Reading a nanobody interface with a NIPSNAP protein

The target is a NIPSNAP protein from Rhodanobacteraceae, possibly a single domain of it. The site consists mostly of beta strands, with neighbouring loops, and mixes charged, polar and hydrophobic side chains.

Target sequence: MHRRIVGQYSVEVRTLRTSMGAWKAAYIVEPALHAGPHDFVMITLLEDFDAERKAVDAAMEKGSRHAEWLADARSAYSG

The binder is a 115-residue nanobody, with three variable loops called CDR1, CDR2 and CDR3. Numbering runs sequentially along each chain and follows no antibody scheme.

Starting nanobody: QVQLVESGGGLVQAGGSLRLSCAASGFPLSSAITYWYRQAPGKEREWVAAIWNVGDATEYADSVKGRFTISRDNAKNTVYLQMNSLKPEDTAVYYCYVLYRRRYWGQGTQVTVSA

In silico complex, binder last:
Amino acid sequence: MHRRIVGQYSVEVRTLRTSMGAWKAAYIVEPALHAGPHDFVMITLLEDFDAERKAVDAAMEKGSRHAEWLADARSAYSG
Amino acid sequence: QVQLVESGGGLVQAGGSLRLSCAASGFPLSSAITYWYRQAPGKEREWVAAIWNVGDATEYADSVKGRFTISRDNAKNTVYLQMNSLKPEDTAVYYCYVLYRRRYWGQGTQVTVSA
């Protein structure tokens, strides 16, 4: 399990190894503190990776940027 | 709004086949990651197979590789688990588990494989 806190959001990365040995990755962005079921954003990366660590790092980077954007967007609409 | 309905379970002799279905309503399975899990009596729920929403990528637990096939029919908004060469060890309640905007579990369907 690969998870990181970015502001008020949690970024989780999931990976899958294909039968050809390539790695796919997706990230999930959701509120960091919650009780019970909640909505999340999930994006599956289009590129394949030749190592799990590369897949995790790429998805975590993209997920963290997405979480930062969500945090900024919420701040911009506060008012 | 969102519903997952598993079906296709039953009693089958060892060596036989069954096809499980997980039909979704309320969202397209082509936009979700779908898993099959199973739980035998007295055991923890275990992952069986996965199908991702991009590239139709699939992965299987070692215990079912070569015997089970996961697939998706987008027109019917249904994910299937074709189970061949069934063994008594495959006896379990099978659940579909879907990641879309939330985490959803189906109700489960019983598979019983007699010796």

All structures here are computed, and every effect comes from comparing predicted interfaces, with nothing measured. Each mutant is made from, and judged against, the best design so far, called the reference. Substitutions are always in the nanobody.

Ser31 in CDR1 only grazes target Met42. What does p.Ser31Leu do? Result: it is predicted to stabilize the complex, and the mutant becomes the reference. Leucine is larger and more hydrophobic, yet it too only grazes Met42, so the contacts do not explain the gain.

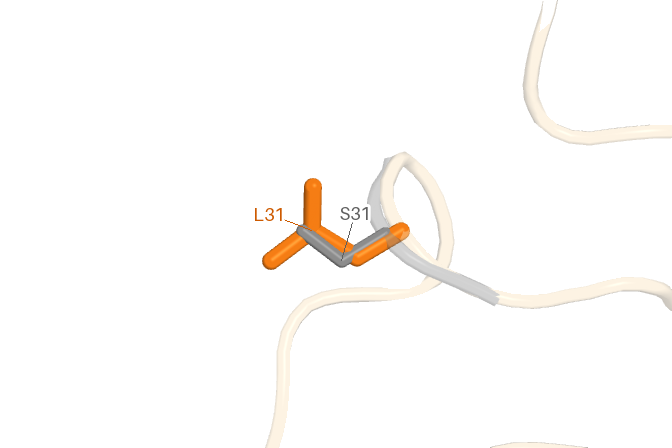
In these close-ups the old side chain is gray, the new one orange and the target blue, though for p.Ser31Leu no target residue is near enough to draw. In every panel, a dashed line is a polar contact in that particular model; only those that persist from model to model count as bonds in the text.

Arg102 in CDR3 lies against target Pro37 and His38 and forms a salt bridge with Asp39. How does p.Arg102His fare? Result: predicted binding is weaker. Histidine stays against Pro37 and His38 and hydrogen bonds to the His38 backbone, but makes no salt bridge. The contacts alone do not settle the cause; perhaps a rigid ring sits less comfortably along this loop.

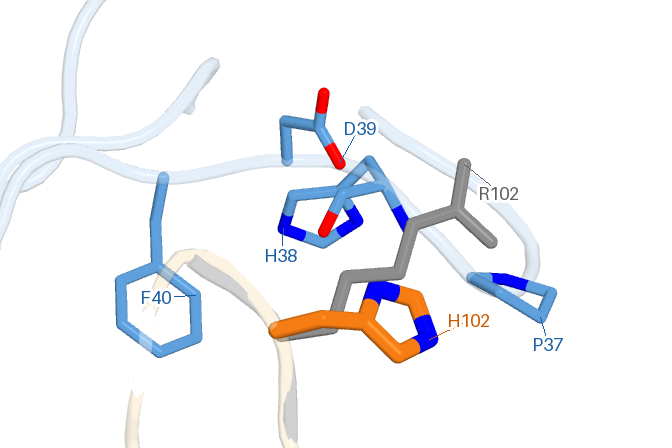
p.Arg102His beside target Pro37, His38, Asp39 and Phe40.

Tyr35, assigned here to CDR1, hydrogen bonds to target Arg14. What happens with p.Tyr35Met? Result: the mutant is predicted to bind worse. It cannot be placed reliably on the target, so we have no new contacts to read. Methionine lacks both the ring and the hydroxyl, and either could matter.

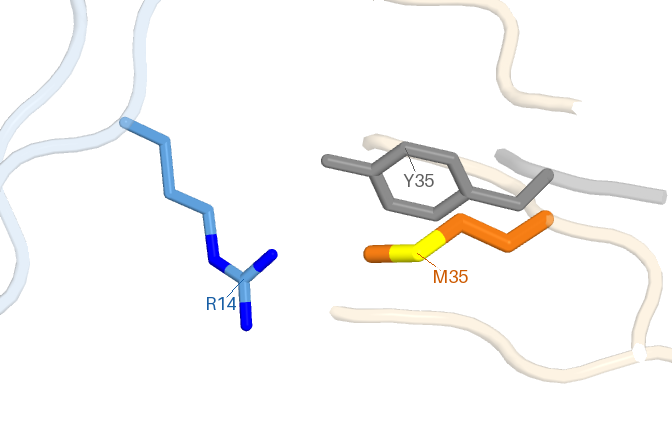
p.Tyr35Met with target Arg14.

Arg103 in CDR3 forms salt bridges with target Glu12 and Glu30 and rests against Phe40, with the like-charged Arg14 nearby. What should we expect of p.Arg103Lys? Result: the modelled interaction gets much weaker, and no dependable pose emerges. Lysine keeps the charge, so the likely difference is arginine's broad, flat guanidinium group, which can hydrogen bond in several directions.

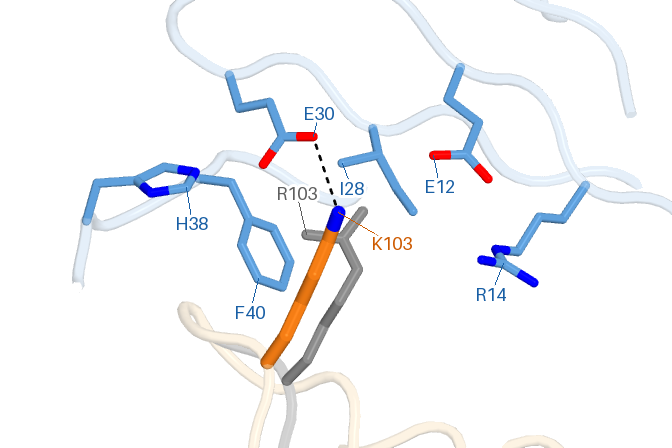
p.Arg103Lys among target Glu12, Arg14, Ile28, Glu30, His38 and Phe40.

Leu99 in CDR3 touches target Arg14 and Met42. What about p.Leu99Glu? Result: it is predicted to destabilize the complex greatly, leaving the binding position uncertain. Glutamate could in principle pair with Arg14, but this spot probably favors a hydrophobic group, and pulling a charge away from water is costly.

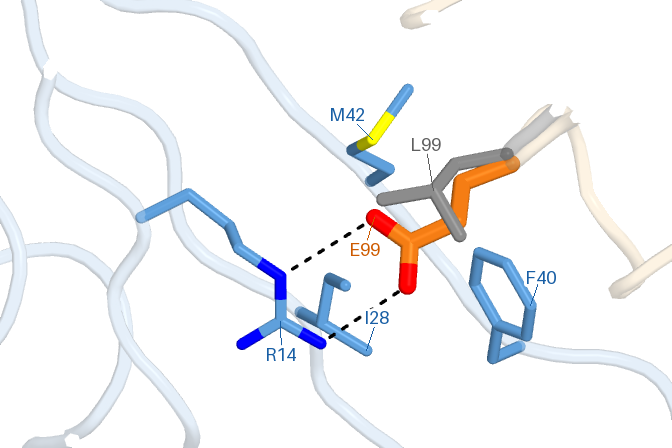
p.Leu99Glu near target Arg14, Ile28, Phe40 and Met42.

Asn53 in CDR2 makes a hydrogen bond to target Thr44. Where does p.Asn53Val lead? Result: predicted binding is far weaker, with no trustworthy arrangement of the two chains. Valine's side chain cannot hydrogen bond, and its branching close to the backbone may also disturb the loop.

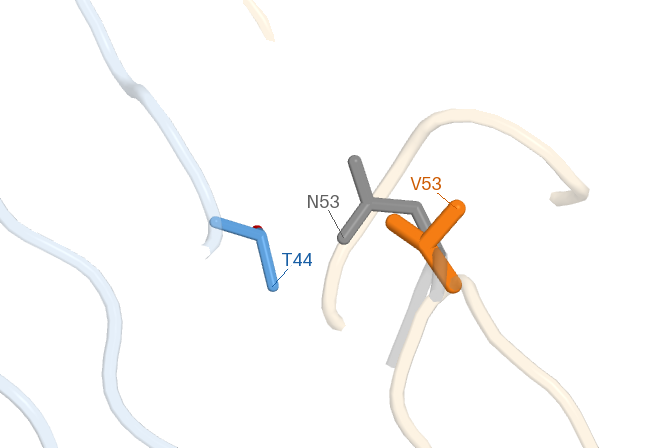
p.Asn53Val with target Thr44.

Return to Tyr35 and its hydrogen bond to target Arg14. What does p.Tyr35Phe, which removes only the hydroxyl, do? Result: the mutant is predicted to bind much worse and finds no convincing pose. Since the ring remains, we can infer that the hydroxyl matters, plausibly as the partner for Arg14.

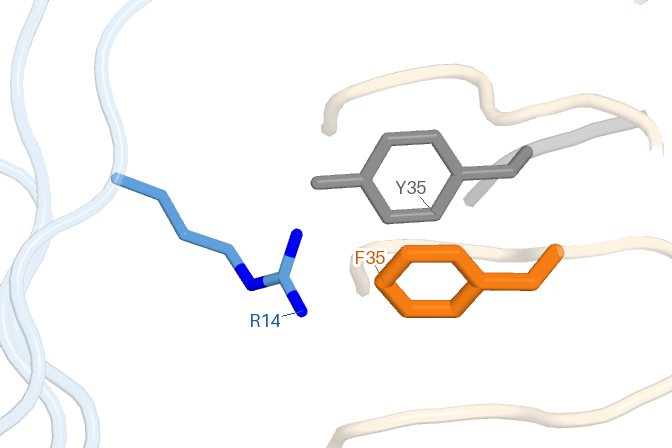
p.Tyr35Phe with target Arg14.

Tyr100 in CDR3 makes only a glancing contact with target Phe40. How does the complex respond to p.Tyr100Arg? Result: the modelled interaction becomes far weaker, and the docking is unreliable. So light a contact hardly explains this. Tyrosine may support the shape of CDR3, or another positive charge may be unwelcome directly before Arg101, Arg102 and Arg103.

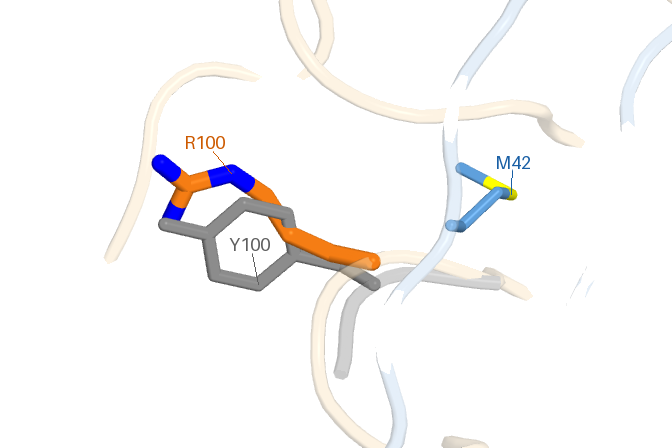
p.Tyr100Arg with target Met42.

Ile33 in CDR1 sits against target Met42. What follows from p.Ile33Phe? Result: predicted binding is stronger, and this mutant takes over as the reference. Phenylalanine keeps the Met42 contact and also reaches target Ala26, probably covering more hydrophobic surface. The gain comes even though the hydrogen bond from nanobody Asn53 to target Thr44 disappears, so that bond is not indispensable.

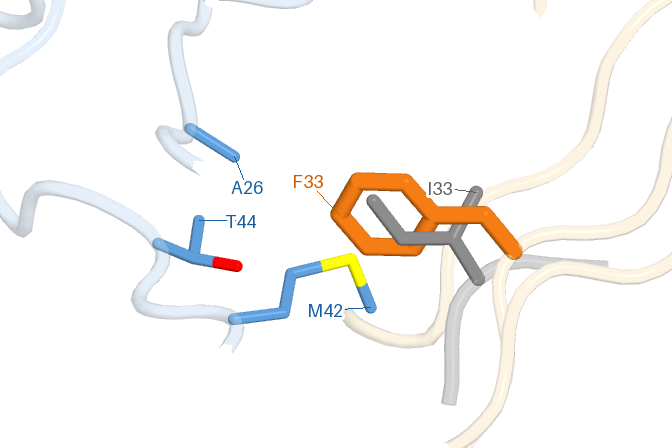
p.Ile33Phe near target Ala26, Met42 and Thr44.

In this reference, nanobody Tyr35 only brushes target Arg14. What is the effect of p.Tyr35Asn? Result: it is predicted to destabilize the complex severely, and no pose can be trusted. Asparagine is polar but much shorter. Taken with methionine and phenylalanine, this suggests that the position needs tyrosine's combination of bulk and a far-reaching hydroxyl, even when its target contact is light.

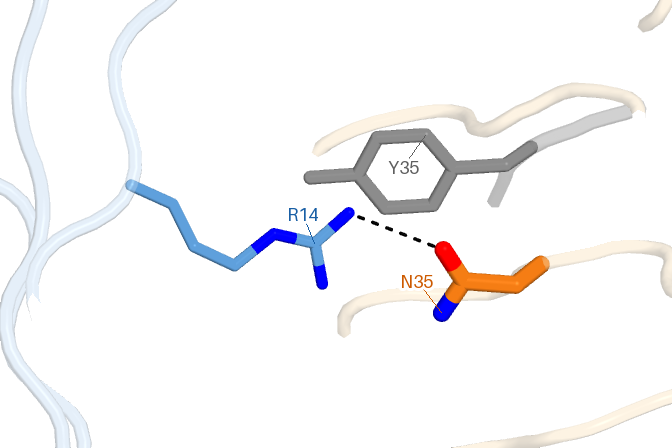
p.Tyr35Asn with target Arg14.

Phe33 touches target Ala26 and Met42, while Gly55 in CDR2 has no consistent target contact. What does the pair p.Phe33Leu/p.Gly55Glu do? Result: the modelled interaction gets much stronger, and both substitutions enter the reference. Leu33 touches Met42 but not Ala26, and Glu55 just reaches target Lys24. Elsewhere, nanobody Asn53 regains its hydrogen bond to Thr44, while Leu99 loses contact with Met42. The smaller leucine may let CDR2 settle, and glutamate may be attracted to Lys24, although no salt bridge appears. We cannot divide the credit between them.

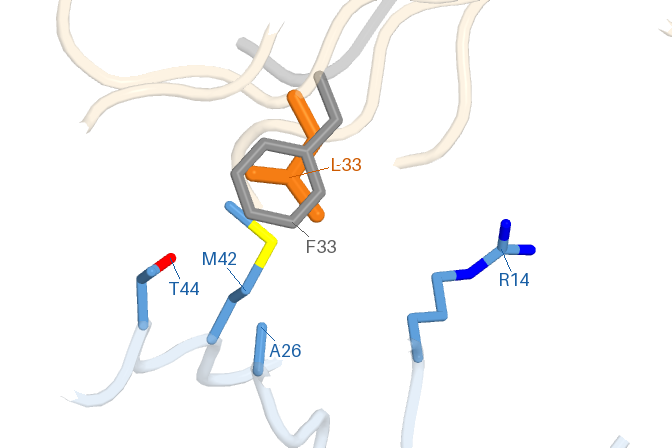
The p.Phe33Leu substitution near target Arg14, Ala26, Met42 and Thr44.

Nanobody Arg102 now lies along target His38 and Asp39, with its salt bridge to Asp39. What do you expect from p.Arg102Ser? Result: predicted binding is essentially unchanged, and the reference keeps arginine. Serine gives up the salt bridge and hydrogen bonds to the His38 backbone. The salt bridge therefore seems dispensable here. Histidine made the same backbone bond and fared worse, perhaps because of its ring, though it was tried in an earlier reference.

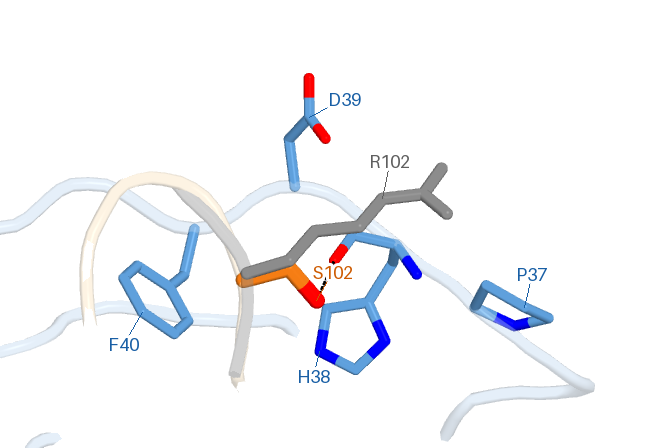
p.Arg102Ser beside target Pro37, His38, Asp39 and Phe40.

Nanobody Asn53 hydrogen bonds to target Thr44, and Arg102 pairs with target Asp39. How does p.Asn53Arg/p.Arg102Lys turn out? Result: the mutant is predicted to bind far worse, with no well-defined placement. A long, charged residue at 53 is the likelier cause, since valine was also costly there and position 102 accepts serine. Neither substitution was tried alone, however.

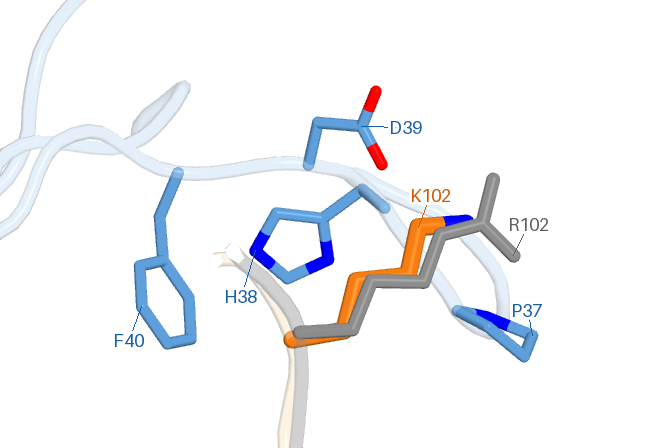
The p.Arg102Lys substitution, laid onto the reference pose, beside target Pro37, His38, Asp39 and Phe40.

Ala57 in CDR2 nestles against target Leu16 and Lys24. What comes of p.Ala57Tyr? Result: predicted binding is much weaker. Tyrosine touches Thr18 and Lys24 and hydrogen bonds to Lys24, but leaves Leu16. Meanwhile nanobody Tyr35 loses its hydrogen bond to target Arg14, and Val54 loses contact with Lys24. The large ring probably shifts the nanobody, so a local gain is paid for across the interface.

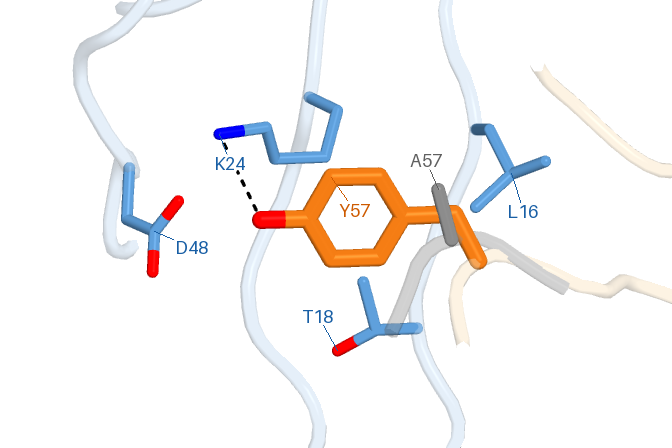
p.Ala57Tyr among target Leu16, Thr18, Lys24 and Asp48.

Trp52 in CDR2 spreads over target Arg14, Thr15, Leu16, Lys24, Ala25, Ala26 and Thr44. What does p.Trp52Leu do? Result: a large destabilization of the complex is predicted, and the pose is left unresolved. Leucine is hydrophobic too, but it probably cannot cover neighbouring strands as the broad, flat indole does.

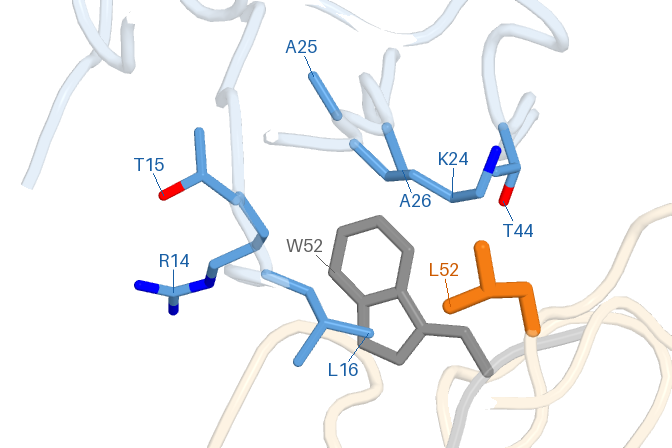
p.Trp52Leu over target Arg14, Thr15, Leu16, Lys24, Ala25, Ala26 and Thr44.

In the present reference, nanobody Arg103 still bridges target Glu12 and Glu30 and touches Phe40, with target Arg3 and Arg14 close by. How does p.Arg103Lys fare in this setting? Result: the modelled interaction gets weaker, though less dramatically than before. Lysine keeps the salt bridges and the Phe40 contact, and remains near Arg3 but not Arg14. The contact partners thus do not explain the loss; arginine probably engages the same residues with better geometry.

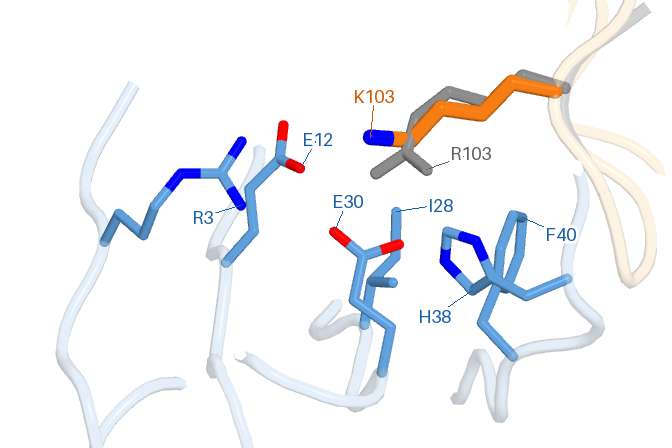
p.Arg103Lys among target Arg3, Glu12, Ile28, Glu30, His38 and Phe40.

Ala50 in CDR2 lightly touches target Leu16. What happens with p.Ala50Val? Result: the mutant is predicted to bind worse. Valine's contact with Leu16 is just as light, while nanobody Glu59 loses touch with target Arg17 and Arg103 is no longer close to target Arg3. The extra bulk may nudge the binder out of position without adding useful packing.

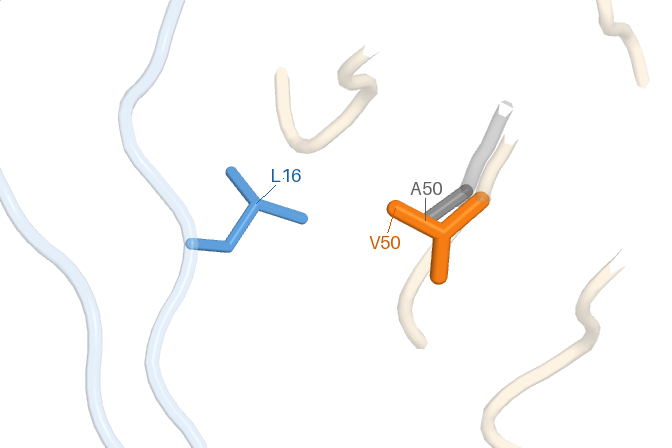
p.Ala50Val with target Leu16.

Nanobody Trp52 covers the target strands around Leu16 and Ala26, and Val54 touches target Lys24 and Thr44. What is the effect of p.Trp52Phe/p.Val54Ile? Result: predicted binding is far weaker, and the model offers no reliable docking. A smaller ring at 52 would fit the loss seen with leucine, but the larger residue at 54 may contribute too.

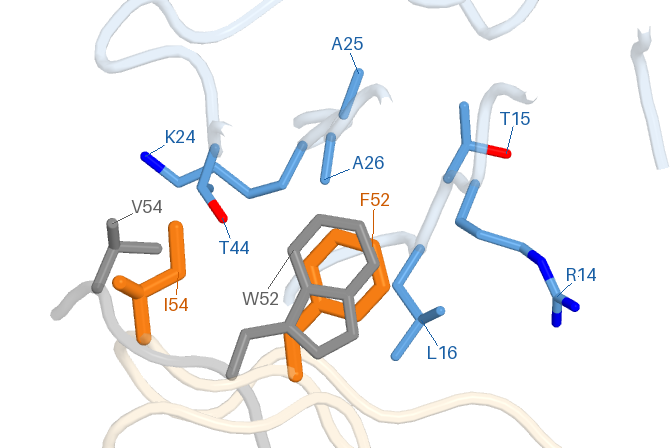
p.Trp52Phe/p.Val54Ile over target Arg14, Thr15, Leu16, Lys24, Ala25, Ala26 and Thr44.

Nanobody Asn53 hydrogen bonds to target Thr44, and its neighbour Val54 rests against Lys24 and Thr44. What about p.Asn53Leu/p.Val54Gln? Result: the pair is predicted to destabilize the complex greatly. Leu53 touches Thr44 without a hydrogen bond, Gln54 only skims Lys24, and nanobody Ala57 loses target Leu16. Exchanging the polar and hydrophobic characters of these positions seems to loosen CDR2, though their separate shares are unknown.

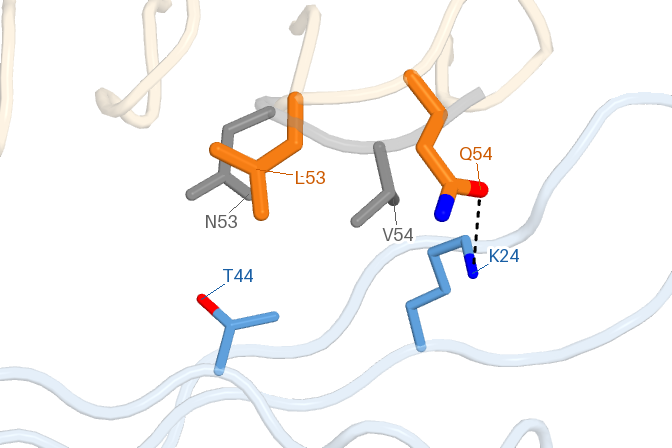
p.Asn53Leu/p.Val54Gln near target Lys24 and Thr44, with the reference binder laid onto the new pose.

The best design overall is the reference reached with p.Phe33Leu/p.Gly55Glu. Relative to the start it carries p.Ser31Leu/p.Ile33Leu/p.Gly55Glu. It is predicted to bind far better, and its interface is modelled with confidence.

Final nanobody: QVQLVESGGGLVQAGGSLRLSCAASGFPLSLALTYWYRQAPGKEREWVAAIWNVEDATEYADSVKGRFTISRDNAKNTVYLQMNSLKPEDTAVYYCYVLYRRRYWGQGTQVTVSA

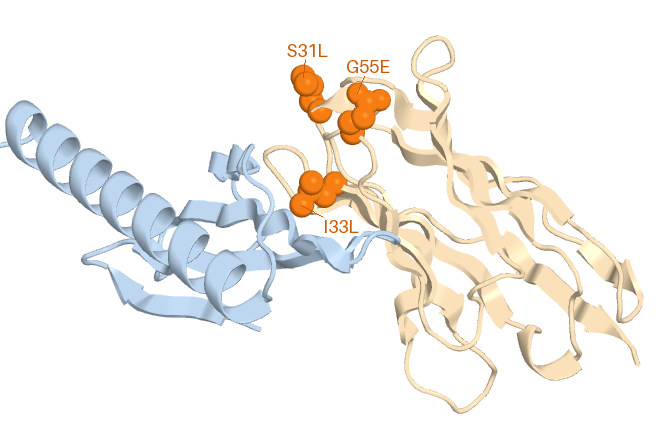
The whole final complex, with the target pale blue, the binder pale orange and the side chains that differ from the start as orange spheres.

So what does this target want from a binder? On the strands, the predictions favor a broad tryptophan at nanobody position 52, tyrosine at 35 to reach target Arg14, and compact, polar asparagine at 53 facing target Thr44. They favor small alanines at 50 and 57 near target Leu16, and hydrophobic residues at 33, against target Met42, and at 99, beside target Arg14 and Phe40. Leu33 with Glu55 is the best combination tried, supported only as a pair. Leu31 helps for unclear reasons, and Val54 was replaced only alongside other substitutions.

In CDR3, the predictions favor arginine at 103, between target Glu12 and Glu30 and against Phe40, and tyrosine over arginine at 100. Arg101 makes a backbone-to-backbone hydrogen bond with target Phe40, but its side chain is untested. Position 102 takes arginine or serine about equally, while histidine did worse.

The predictions argue against shrinking Trp52, replacing Tyr35 or Asn53, adding bulk at 50 or 57, putting a negative charge at 99, and treating lysine as equivalent to arginine at 103. They favor a close fit across the whole site over a new contact that displaces existing ones.